The site on this target, a response regulator from Burkholderiales, posed a problem of mixed chemistry. Leucines and aromatic residues formed a greasy patch bordered by glutamates and arginines, so a binder had to cover nonpolar surface while accommodating charges of both signs. The structures and binding changes described here were predicted by computation, and none was observed experimentally.

Target sequence: MDIKLTRVLVVDDEPELRGLLQRYLQGQGLQVHVLPDTGGLEALLASAHFDVLVLDVMLPGEDGFAACRRLRAAGHRIPIVMLTARGDPGDRILGLDTGADDYLCKPFSPRELLARIQAQLRRQALLGSHPRPRAAGEPA

Starting binder sequence: PSLEEIVYRALSAEEDADGALRAYRRVRRRYGAKATLDALIEVLFPGHFAGDRRNFKILKEVLDRVEAE

Co-folded model of the target and the binder:
Amino acid sequence: MDIKLTRVLVVDDEPELRGLLQRYLQGQGLQVHVLPDTGGLEALLASAHFDVLVLDVMLPGEDGFAACRRLRAAGHRIPIVMLTARGDPGDRILGLDTGADDYLCKPFSPRELLARIQAQLRRQALLGSHPRPRAAGEPA
Amino acid sequence: PSLEEIVYRALSAEEDADGALRAYRRVRRRYGAKATLDALIEVLFPGHFAGDRRNFKILKEVLDRVEAE
């Protein structure tokens, strides 16, 4: 019987950070796919299963807030952890309106990101295979 | 000190990637392959260097060489 491997999709436009995130998270036993922007994001989500999306806010073209809103409007319920620039509480409030499930401010350690991914996986296990974001009016 | 600090200091004391790789291997021998690799990746994460791009490049090259093994 095969153990299900957790699959994480990371969208970040910095090649160095993308590479480091992939290396670290794979070293923790996760399967990691990376994208440099939101191009092809929905097609990839339709063609493969992912357990968590890690989505940078500061992306070329469509920013991460806009992408998160678009995914939620299209019915995607994948847990989303946003990577945000260091900012005031207003940035966090704007993020909550997008339907994201958690936020992590840069700079961060990869241990912090792993902990948030694991927290989302625990929520998913408690809620079954279809976790719903709190911003959609559901309890956490 | 944390293993990340041990790795940072040991590798940063070296003048080039060859020296840093030798230092990395000494740390790995003492602390284990997985723990040392995780520590090197942590050290390379954004926000842990105060603008020392030469040192970052050396340590990144060590990571690349280790992963190619």
């Amino acid at each position: 019987m095969d153990i299900k491997l957790t699959r994480v999709l990371v969208v970040d436009d910095e090649p160095e950070l993308r590479g480091l995130l992939q290396r670290y998270l794979q070293g923790q036993g996760l399967q990691v796919h990376v994208l440099p922007d939101t191009g092809g994001l929905e097609a990839l989500l339709a063609s493969a299963h992912f357990d968590v999306l890690v989505l940078d806010v500061m992306l070329p073209g469509e920013d991460g807030f806009a992408a998160c809103r678009r995914l939620r409007a299209a019915g995607h319920r994948i847990p989303i952890v946003m990577l945000t620039a260091r900012g005031d509480p207003g940035d966090r409030i704007l993020g909550l309106d997008t339907g994201a499930d958690d936020y992590l401010c840069k700079p961060f350690s990869p241990r912090e990101l792993l902990a948030r991914i694991q927290a989302q996986l625990r929520r998913q296990a408690l809620l079954g295979s279809h976790p719903r974001p709190r911003a959609a009016g559901e309890p956490a | 000190p944390s293993l990340e600090e041990i790795v940072y200091r040991a590798l940063s004391a070296e003048e080039d990637a060859d020296g840093a790789l030798r230092a990395y291997r000494r740390v790995r021998r003492r602390y284990g392959a997985k723990a040392t690799l995780d520590a090197l990746i942590e050290v390379l994460f954004p926000g842990h260097f105060a603008g020392d791009r030469r040192n970052f490049k050396i340590l990144k090259e060590v990571l690349d060489r280790v992963e190619a093994e």

The 69-residue minibinder began with its third helix lying across target L17, L20, L21, Y24, F108 and P110, and its fourth helix beside target E16 and R23. Each round made one replacement in the running best, which at first was the starting design.

## Round 1: F45T

F45T had a negative predicted effect and was discarded. In the third helix, the phenylalanine had rested against target L17, L20, L21, F108 and P110. With threonine, the binder could not be placed reliably. A small side chain bearing a hydroxyl may have been a poor match for such oily surroundings.

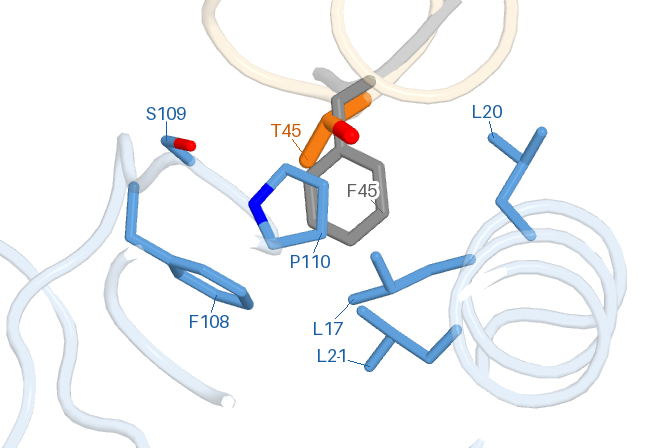
F45T near target L17, L20, L21, F108 and P110, with the old side chain gray, the new one orange and target residues blue. Each close-up shows one of several predicted models, with close polar atoms joined by dashes; the description keeps to bonds found in a majority of the models.

## Round 2: I41F

The predicted effect of I41F was large and positive, making this the running best. Like the isoleucine, the new third-helix phenylalanine lay against target L20, R23 and Y24, but its broad ring probably covered them more fully. Binder E42 also gained a hydrogen bond to target S109 and contact with R111, while binder D38 lost its packing against target Y24.

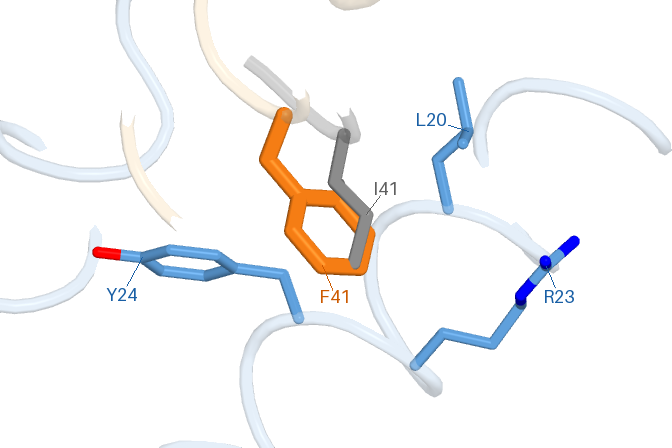
I41F beside target L20, R23 and Y24.

## Round 3: F41N

F41N produced a large negative predicted effect, so F41 stayed. The ring's contacts with target L20, R23 and Y24 gave way to an uncertain binding arrangement. A short polar amide presumably could not supply the nonpolar surface that isoleucine and phenylalanine had offered.

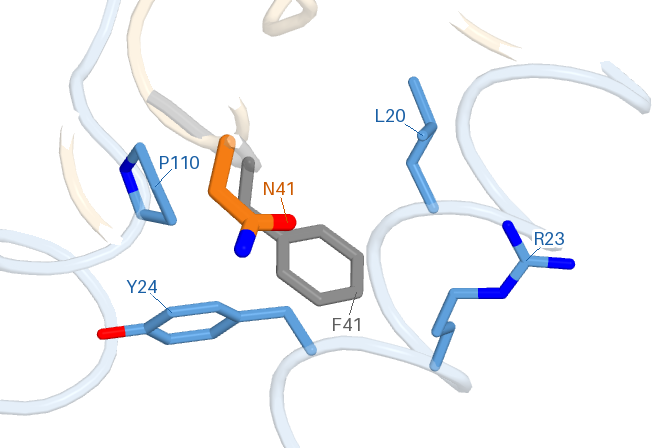
F41N with target L20, R23, Y24 and P110.

## Round 4: H48Y

For H48Y the predicted effect was positive, and the tyrosine joined F41 in the running best. Histidine, late in the third helix, had touched target S109. Tyrosine instead lay against target E14, E16 and L17 and hydrogen-bonded to E14, plausibly suiting a spot where nonpolar surface met acidic groups.

Neighbouring contacts shifted too and may have contributed. Binder F49 picked up target L17, K106 and P107, while binder F41 lost target L20 and binder P46 lost target L17.

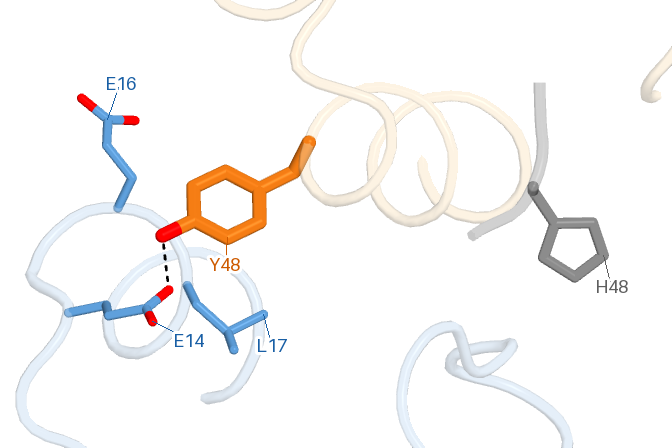
H48Y near target E14, E16 and L17, with the old binder laid onto the new pose.

## Round 5: F45V

F45V gave a positive predicted effect and was carried forward. Valine kept the phenylalanine's contacts with target L20, L21, F108 and P110, giving up L17, which binder Y48 and F49 already covered. Binder F41 and K60 gained packing against target L20, and binder K34 gained a hydrogen bond to the backbone of target G27.

A smaller nonpolar residue may have let the helix settle better. Valine resembles threonine in shape but lacks the hydroxyl, which suggested that polarity mattered here, although threonine had been tried before F41 and Y48 were present.

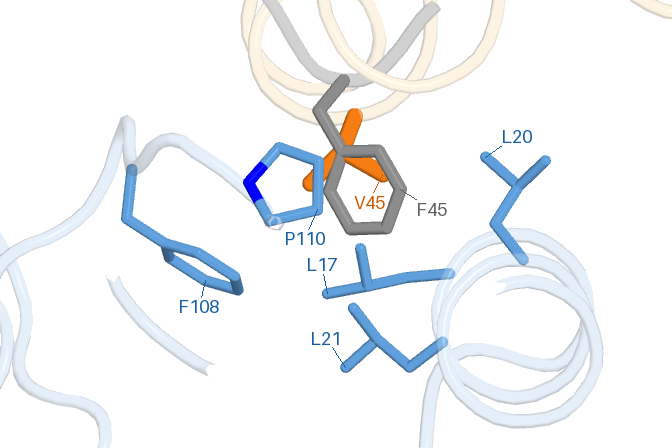
F45V among target L17, L20, L21, F108 and P110.

## Round 6: D38N

D38N was predicted to be neutral and was not kept. Aspartate and asparagine both hydrogen-bonded from the third helix to target Q28, so that link did not appear to need a charge.

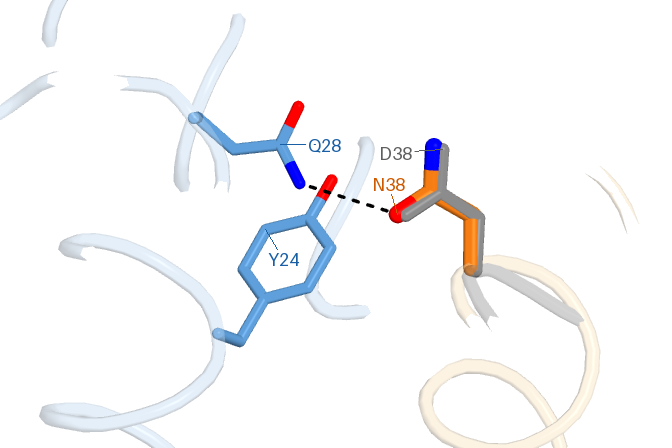
D38N next to target Y24 and Q28.

## Round 7: L63Y

With L63Y, the predicted effect was negative, and the leucine remained. It had packed from the fourth helix against target R23. Tyrosine reached L20 as well, but binder V45 lost contact with L20, binder D64 lost its salt bridge to R23, and binder K60 moved away from R23. The bulkier ring may have disrupted more than it added.

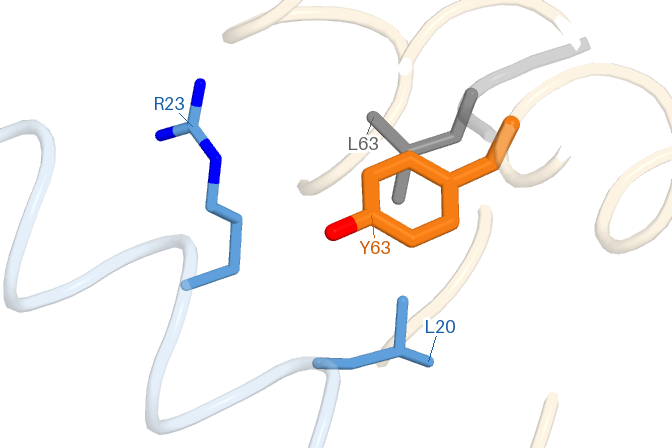
L63Y against target L20 and R23.

## Round 8: E42V

E42V made no appreciable predicted difference and was set aside. The third-helix glutamate had hydrogen-bonded to target S109 and the R111 backbone, and formed a salt bridge with R111. Valine retained only the packing against target P110 and R111, and the binder's K34 lost its bond to target G27. A new salt bridge from binder D38 to R111 may have compensated.

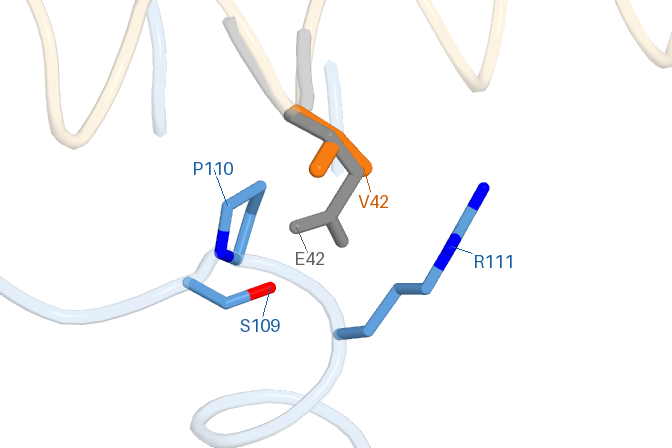
E42V beside target S109, P110 and R111.

## Round 9: K60R

The predicted effect of K60R was neutral, leaving the running best unchanged. The fourth-helix lysine had packed against target L20, close to the similarly charged R23. Arginine formed a salt bridge with target E16 instead, while the bond from binder K34 to target G27 disappeared. The better charge pairing brought no net predicted benefit.

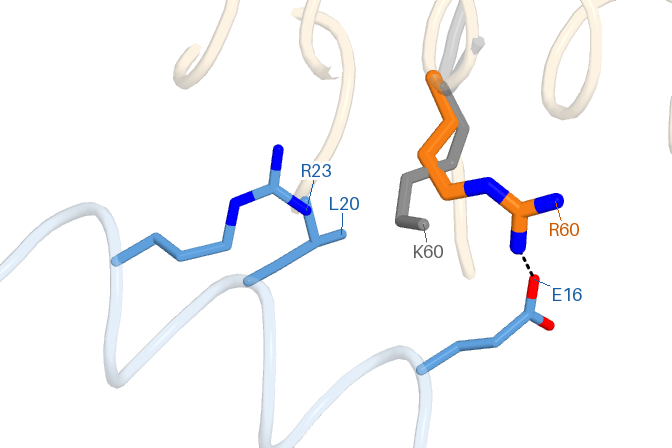
K60R with target E16, L20 and R23.

## Round 10: K60V

K60V likewise had a neutral predicted effect and was dropped. Valine made no lasting contact with the target, and binder K34 again let go of target G27. Losing the packing on target L20 may have been offset by removing a positive charge near R23, or perhaps neither mattered much.

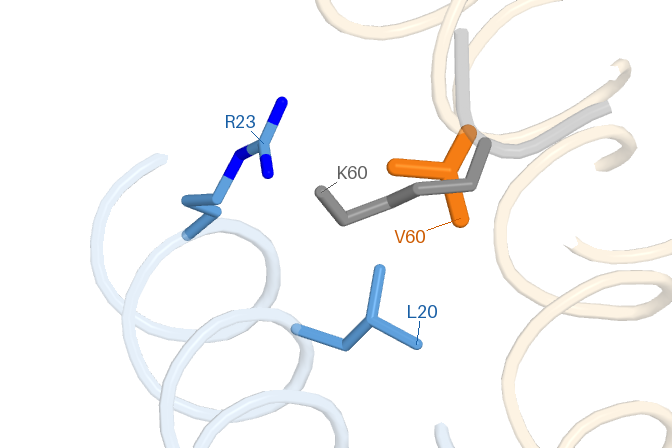
K60V near target L20 and R23.

## Round 11: E4S

E4S left predicted binding about the same, and E4 was retained. Serine lost the salt bridge from the first helix to target R111 and formed nothing steady in its place. Ion pairs exposed to water often contribute little, which may have applied here.

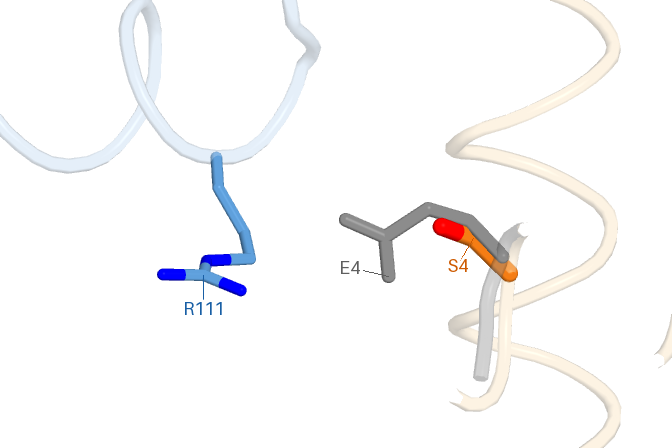
E4S and target R111.

## Round 12: K60E

Reversing the charge with K60E was neutral in the prediction, so lysine stayed. Glutamate gave up the packing on target L20 and exchanged a like-charge neighbour, target R23, for another, E16. Binder K34's bond to target G27 was again absent. With lysine, arginine, valine and glutamate faring alike, this position appeared permissive.

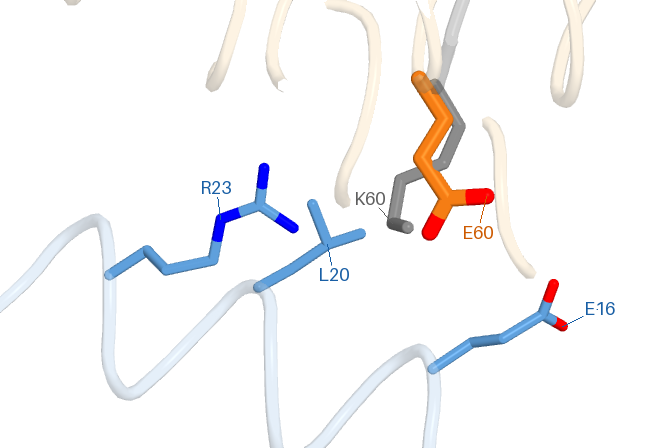
K60E amid target E16, L20 and R23.

## Round 13: R53W

R53W had a negligible predicted effect and was not adopted. The fourth-helix arginine had formed a salt bridge with target E16, whereas tryptophan found no stable partner. Binder K60 took over the pairing with E16, possibly masking the loss.

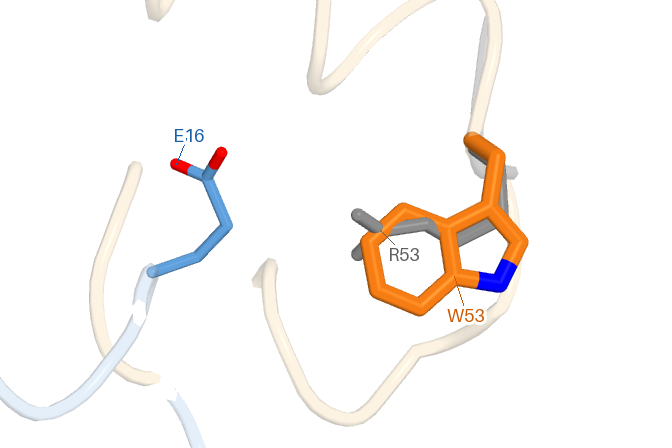
R53W near target E16.

## Round 14: K34Q

For K34Q, the predicted effect was neutral, and the running best stood. The third-helix lysine had hydrogen-bonded to target Q28 and the G27 backbone, and glutamine maintained neither link. These peripheral bonds seemed dispensable, consistent with the G27 bond vanishing in earlier neutral rounds.

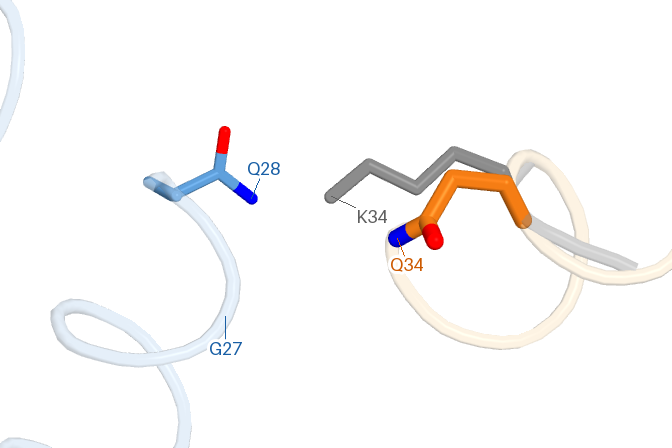
K34Q beside target G27 and Q28.

## Round 15: P46N

P46N changed predicted binding little and was left out. The third-helix proline had only grazed the target from P107 to P110, and asparagine held no steady contact. Binder F56 gained target E16, while binder V45 lost target L21 and F108, and binder K34 lost its bond to target G27. The contacts did not explain why these losses were tolerated.

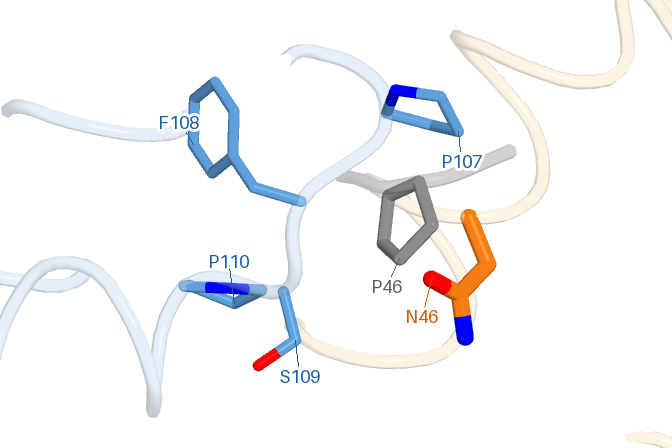
P46N alongside target P107, F108, S109 and P110.

## Round 16: Y48W

The predicted effect of Y48W was neutral, so tyrosine was kept. Tryptophan still lay against target E14 and L17, but lacked the contact with E16 and the hydrogen bond to E14. This suggested that coverage by a ring larger than histidine's mattered more than that bond.

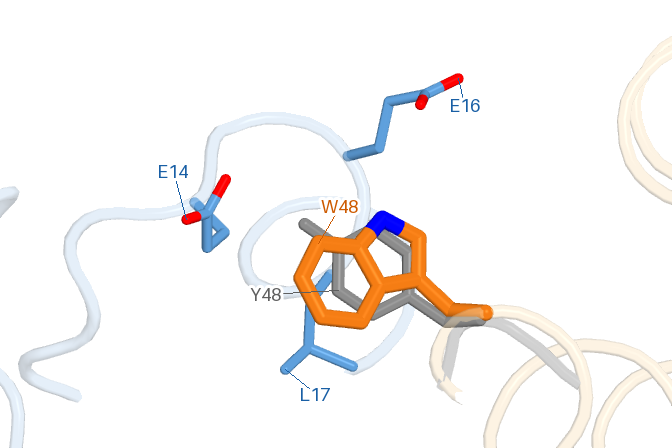
Y48W against target E14, E16 and L17.

## Round 17: D38L

D38L brought no clear predicted change and was not taken forward. Leucine traded the hydrogen bond to target Q28 for packing against Y24, and binder K34 lost its bond to target G27. Acidic, amide and nonpolar side chains thus all seemed acceptable here.

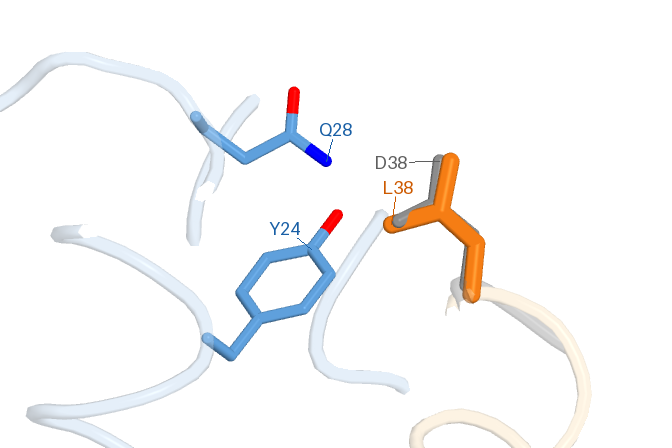
D38L next to target Y24 and Q28.

## The final design

The best design overall came from round 5 and carried I41F, F45V and H48Y. Its predicted advantage over the start was large, and its interface was modelled with confidence.

Final binder sequence: PSLEEIVYRALSAEEDADGALRAYRRVRRRYGAKATLDALFEVLVPGYFAGDRRNFKILKEVLDRVEAE

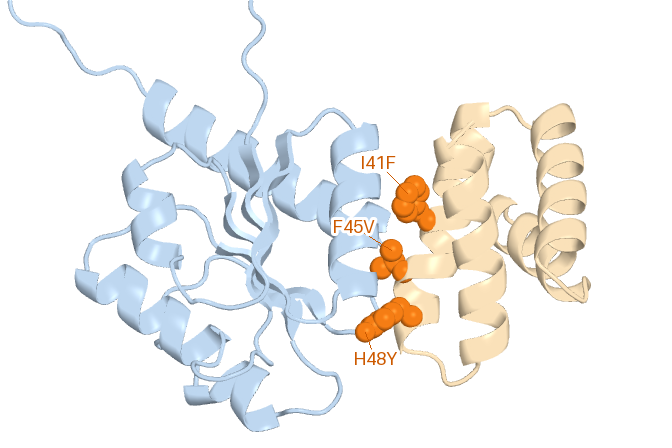
The whole final complex, with the target pale blue, the binder pale orange and side chains differing from the start as orange spheres.

## What the target wanted

The predictions favored a largely nonpolar face on the binder's third helix. They preferred phenylalanine at position 41, against target L20, R23 and Y24. With F41 and Y48 present, they preferred compact valine at 45, against target L20, L21, F108 and P110. Position 48 suited a large aromatic, tyrosine or tryptophan, over target E14 and L17. Binder L44, F49 and F56 completed the nonpolar contact, and D64 and E67 paired with target R23, though none of these was varied.

Binder positions 4, 34, 38, 42, 46, 53 and 60 tolerated the single replacements tried, and adding or removing an individual salt bridge there made little predicted difference. The predictions argued against small polar residues at 41 and 45, and against enlarging L63 to tyrosine.